Reading a nanobody interface on pyridoxine 5'-phosphate synthase

A protein surface that mixes greasy side chains with charged ones poses an awkward chemical problem: a binder has to shield the nonpolar parts from water without leaving the polar groups short of partners. The site here was such a patch of helices and loops on pyridoxine 5'-phosphate synthase from Terasakiella pusilla, and the binder was a 122-residue nanobody. Every structure and outcome below was computed, and none was measured.

Target sequence: MTALSININKIALLRNQRENDVIDLADYAVQALEAGADGITVHPRPDERHVRFDDLSVLAEVIKTYRQKRSVELNVEGYPSEAFLEHVLKIAPDQVTLVPDPPEAKTSEFGWNVAQNAAFLTEVIGRLKAHGCRVSLFLDPDSSQLSPAAEVGADCVELHTGDFAQAYVQGRAQDEVHRYVQVALLARSYGLKVNAGHDLNKSNLKFLTSHIPWLHEVSIGHALIADCLSMGMVNCVRAYKGKMRRSMIQAAKSA

Starting nanobody: QVQLQESGGGLVQAGGSLRLSCAASGTISSINIMGWYRQAPGKERELVAGILSSGFTAYADSVKGRFTISRDNAKNTVYLQMNSLKPEDTAVYYCAVENFDGENPDEVYKYWGQGTQVTVSS

Numbering runs sequentially along each chain and follows no antibody scheme. At the start, the nanobody's CDR1 lay against the target's L185, P213 and W214, CDR2 covered the helical stretch from H178 to L185, and CDR3 reached M1, R188, W214 and H216. A script chose the replacements, all in the nanobody, and each step was made on the running best and compared with it.

1. The first replacement was F100L in CDR3, where the phenylalanine had rested against the target's R188 and W214. The predicted effect was positive, and this became the running best. L100 made a backbone hydrogen bond to the target's R246, while the binder's A58 and D106 picked up the target's L186 and K193, respectively. A backbone bond needs no particular side chain, so leucine probably helped indirectly, staying nonpolar while letting the loop settle differently.

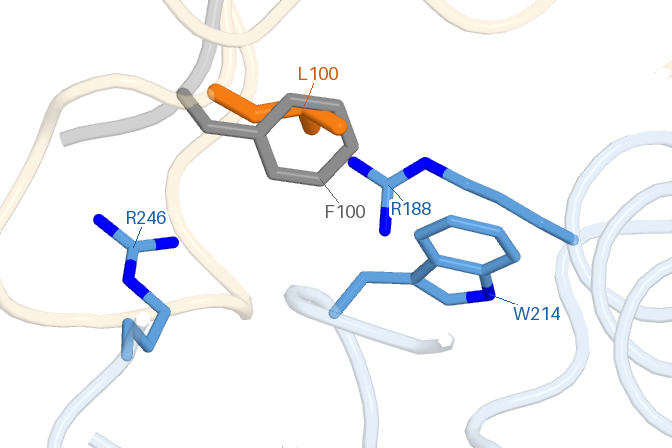
F100L near the target's R188, W214 and R246, with the old side chain in gray, the new one in orange and target residues in blue. Dashes in these pictures mark polar contacts in a single prediction; the text goes by what most predictions agree on, which may be fewer bonds.

2. L52Y, S53T and Y59F came together in CDR2. L52 had touched the target's W214 and M248, S53 had grazed M248, and Y59 had grazed L186. The modelled interface deteriorated sharply, and the variant was dropped. The nanobody shifted, putting Y52 against the target's P213 and W214 and T53 against A255, while F59 remained marginal. Tyrosine may have been too bulky beside W214, though the three changes could not be separated.

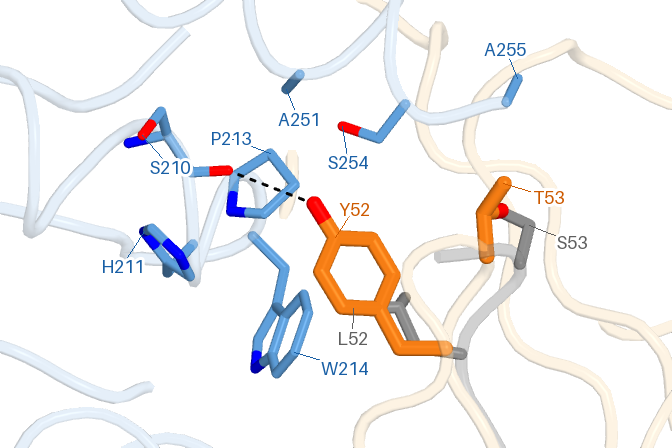
L52Y and S53T with target residues including P213, W214, A251 and A255.

3. G102E put a charged side chain on a CDR3 glycine whose backbone had hydrogen-bonded to the target's R246. The predicted effect was neutral, so G102 stayed. E102 kept that bond and added a backbone-to-backbone one with the target's M1, and the binder's L100 met W214. No salt bridge to R246 appeared, which suggested that the position worked through its main chain.

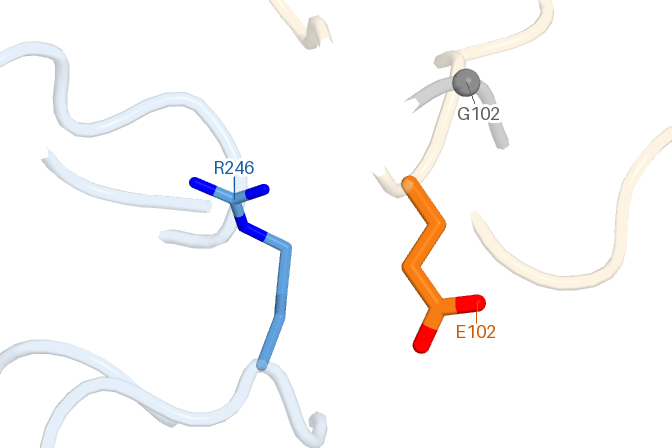
G102E beside the target's R246.

4. G50T in CDR2 was paired with Y109N in CDR3. Neither original residue had made a consistent contact with the target. The modelled interface improved, and both replacements were carried forward. T50 now lay against the target's L185, whereas N109 still had no regular partner. Threonine's methyl group plausibly filled space beside the leucine that glycine had left empty, but an indirect contribution from Y109N could not be excluded.

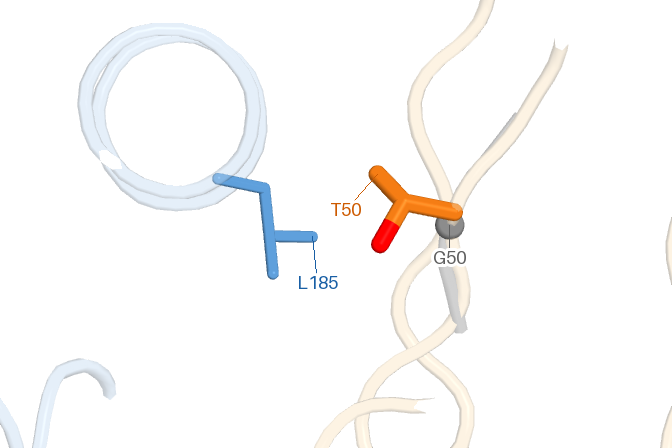
G50T beside the target's L185.

5. This step combined S53F, L100S and D106Y. S53 had brushed the target's M248 and Q250, L100 had touched W214 and bonded to R246, and D106 had lain against K193 and H216, hydrogen-bonding to the latter. The predicted effect was strongly negative, and nothing was kept. F53 reached the target's P213, A251 and A255, and Y106 spread over K193, W214, L215 and H216, bonding to the backbone of V194 and W214. However, S100 lost hold of the target, and the binder's I31 left M248. Losing the leucine may have cost more than the aromatics supplied; either way, new contacts alone did not guarantee a better design.

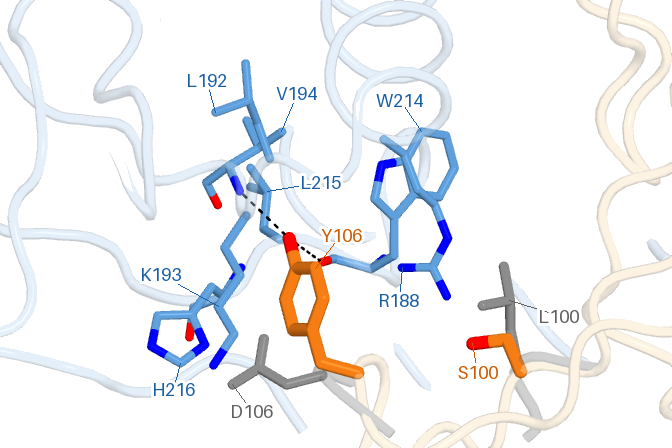
D106Y and L100S with target residues including R188, K193, V194, W214 and H216.

6. F56L and T57V changed neighbouring CDR2 positions. The F56 ring had spanned the target's H178, V181, H211 and A251, and T57 had made a backbone hydrogen bond to Q182. The modelled interface deteriorated, leaving the running best unchanged. V57 preserved the backbone bond, but L56 reached only H178 and V181, and the binder's I31 lost the target's M248. The likelier culprit was the loss of the ring, since leucine could not cover the same breadth of surface.

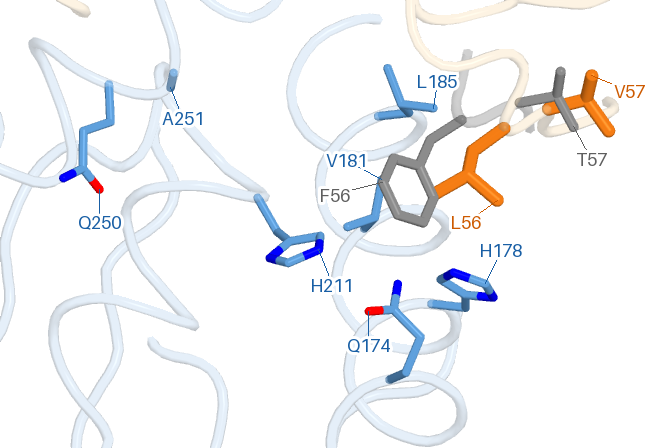
F56L and T57V with target residues including H178, V181, H211 and A251.

7. Next came L52A, D101S and D106I. L52 had contacted the target's L185, W214 and M248, D101 had skimmed R246, and D106 had still held K193 and H216. Their joint predicted effect was positive, and all three entered the running best. A52 retained W214, S101 had no lasting contact, and I106 settled against the target's M1 and W214. Elsewhere, the binder's I33 gained W214, Y37 met S189 and N104 hydrogen-bonded to D38, while I31 gave up M248 and P105 gave up R188 and W214. The nonpolar surroundings of the tryptophan seemed to have been rearranged favorably, although no single replacement could take the credit.

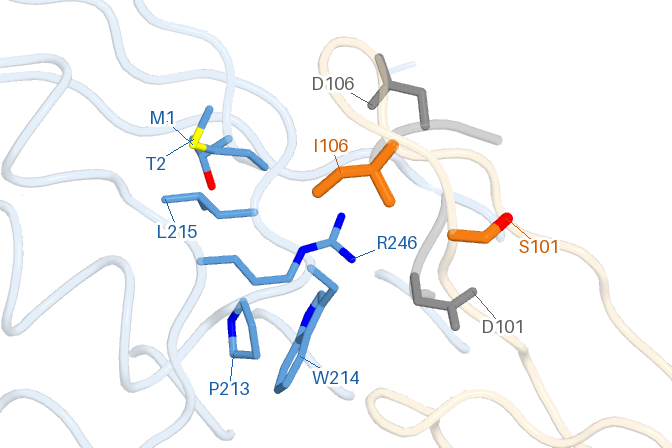
D106I and D101S, with the two designs superimposed, near target residues including M1, W214 and R246.

8. A52R, S54T and K110F were tried together. A52 had sat against the target's W214, S54 had touched M248 and shared a backbone-to-backbone hydrogen bond with A251, and K110 had only grazed R188 and S189. The modelled interface deteriorated severely, and the variant was discarded. No reliable binding arrangement emerged, so there were no new contacts to interpret. A long, charged arginine in alanine's place was a reasonable suspect, but that remained a guess.

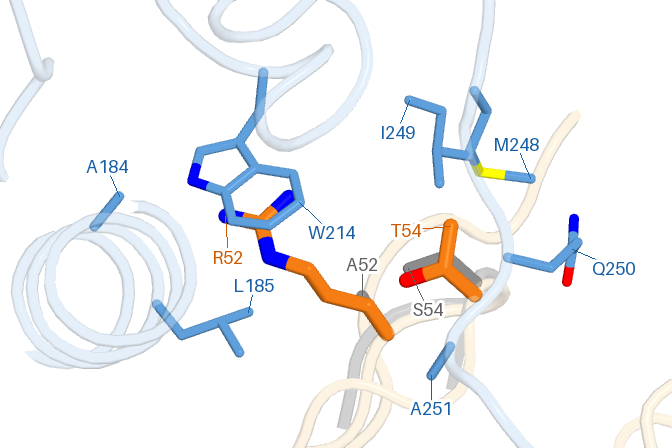
A52R and S54T, with the two designs superimposed, near target residues including L185, W214, M248 and A251.

9. E98Y and G102D both altered CDR3. E98 had lain along the target's R188 and formed a salt bridge with it, and G102 had supplied its backbone bond to R246. The predicted effect was heavily negative, so the running best stood. The nanobody adopted a different pose, with Y98 on the target's L185 and D102 only brushing Q174, F207 and H211. Since position 102 had earlier tolerated an acidic residue, losing the charge partner for R188 was the more likely cause.

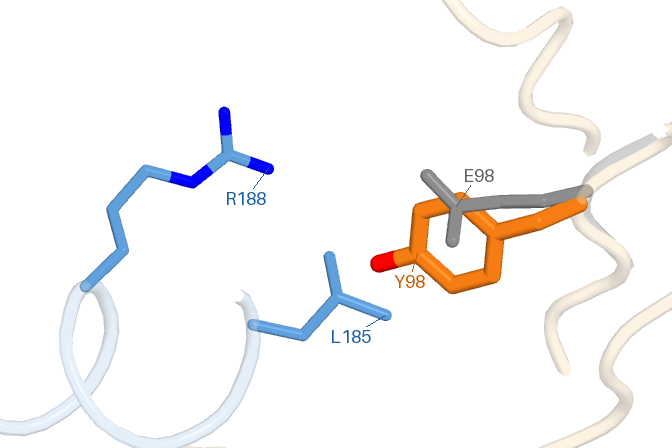
E98Y, with the two designs superimposed, near the target's L185 and R188.

10. A52S was combined with N104L. The alanine had touched the target's W214, and the asparagine had rested against D38 and hydrogen-bonded to it. Here the modelled interface deteriorated greatly, and neither replacement was retained. The pose shifted, S52 had no stable contact, L104 merely grazed the target's S210, and the binder's E98 no longer lay along R188. Both changes looked chemically mismatched: one brought a hydroxyl to a nonpolar contact, and the other removed a hydrogen-bond donor from beside a carboxylate.

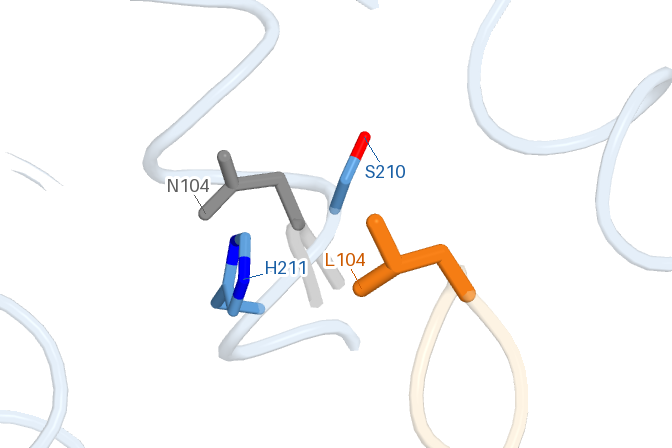
N104L, with the two designs superimposed, near the target's S210 and H211.

11. This step joined E98Y, N104A and V108W. E98 and V108 had both contacted the target's R188, the former through its salt bridge, and N104 had bonded to D38. A large negative effect was predicted, and the variant was set aside. In a different pose, Y98 lay on the target's L185, W108 lay on A251, and A104 hardly reached S210. Removing the polar partners of both R188 and D38 probably unseated CDR3, and the bulk of tryptophan may have added to that.

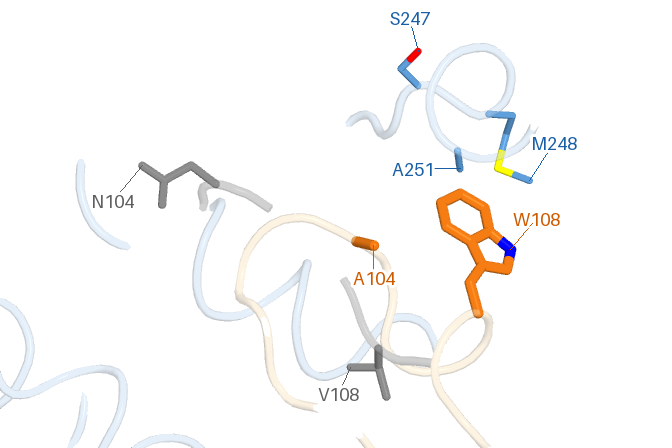
N104A and V108W, with the two designs superimposed, near the target's S247, M248 and A251.

12. I33V removed a single carbon from a CDR1 side chain that had touched the target's L185, R188 and W214. The modelled interface deteriorated markedly, so isoleucine stayed. V33 kept only L185, and the binder's E98 lost its close fit against R188. Because this replacement came alone, the loss could be assigned to it. Isoleucine's extra reach apparently tied the helix surface to W214 and may have helped position R188.

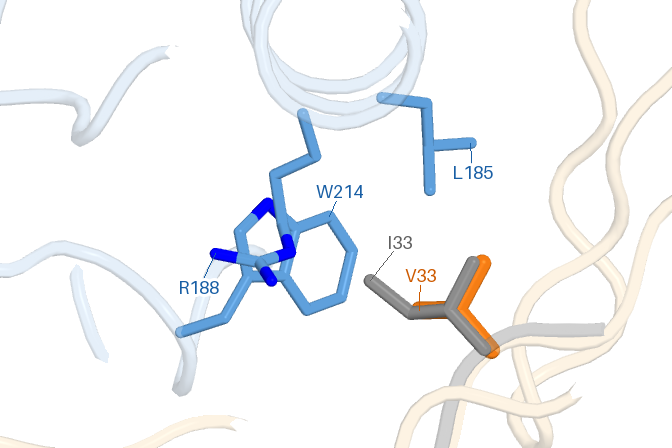
I33V with the target's L185, R188 and W214.

13. S54G, T57S and Y59L each made a CDR2 residue smaller. S54 had held the target's M248 and the backbone of A251, while T57 had by then only brushed Q182 and L185, and Y59 had brushed L186. The predicted effect was negative, and the running best was kept. G54 just grazed the target's S254, S57 stayed marginal, and L59 had no dependable contact. The binder's N73 gained A255, but A58 lost L185 and E98 fitted less closely against R188. Glycine's flexibility may have loosened the backbone pairing, although the other replacements could have contributed.

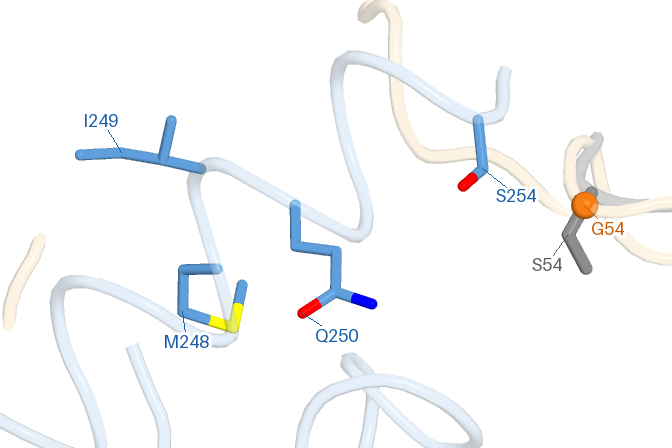
S54G with the target's M248, I249, Q250 and S254.

14. F56V was paired with Y59W. F56 had covered the target's H178, V181, H211, Q250 and A251, whereas Y59 had made only glancing contact with L186. The modelled interface deteriorated, and the pair was not adopted. V56 touched just V181 and L185, and W59 engaged L186 no more than tyrosine had. As in step 6, a smaller aliphatic residue appeared unable to do the job of the ring.

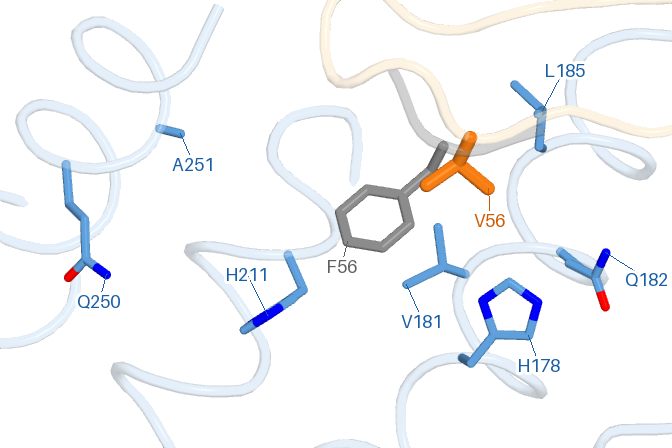
F56V with target residues including H178, V181, L185, H211, Q250 and A251.

The best design overall was the one from step 7, carrying G50T, L52A, F100L, D101S, D106I and Y109N. Its interface was predicted with confidence and was a large computed improvement on the start, though whether it really binds is unknown.

Final nanobody: QVQLQESGGGLVQAGGSLRLSCAASGTISSINIMGWYRQAPGKERELVATIASSGFTAYADSVKGRFTISRDNAKNTVYLQMNSLKPEDTAVYYCAVENLSGENPIEVNKYWGQGTQVTVSS

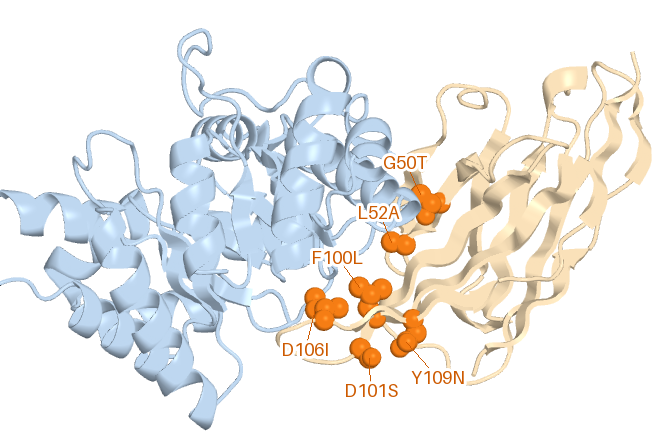
The final complex, with the target in pale blue, the binder in pale orange and side chains that differ from the start as orange spheres.

For this target, the predictions favored close-fitting nonpolar cover over L185 and W214. The binder's I33 bridged the two and had the clearest individual support, with T50 and A58 against L185 and A52, L100 and I106 around W214. They also favored an aromatic ring at binder position 56, spanning the target's H178, V181 and H211. The preferred polar partners were an acid at 98 for the target's R188 and a hydrogen-bonding amide at 104 for D38, alongside backbone bonds from S54 to A251 and from G102 to R246.

What the predictions disfavored most clearly was shortening I33. Less certainly, because these changes came in groups, they argued against bulky or polar residues at 52, serine at 100, smaller aliphatic residues at 56, glycine at 54, and replacing E98 or N104 with side chains unable to pair with their charged partners on the target.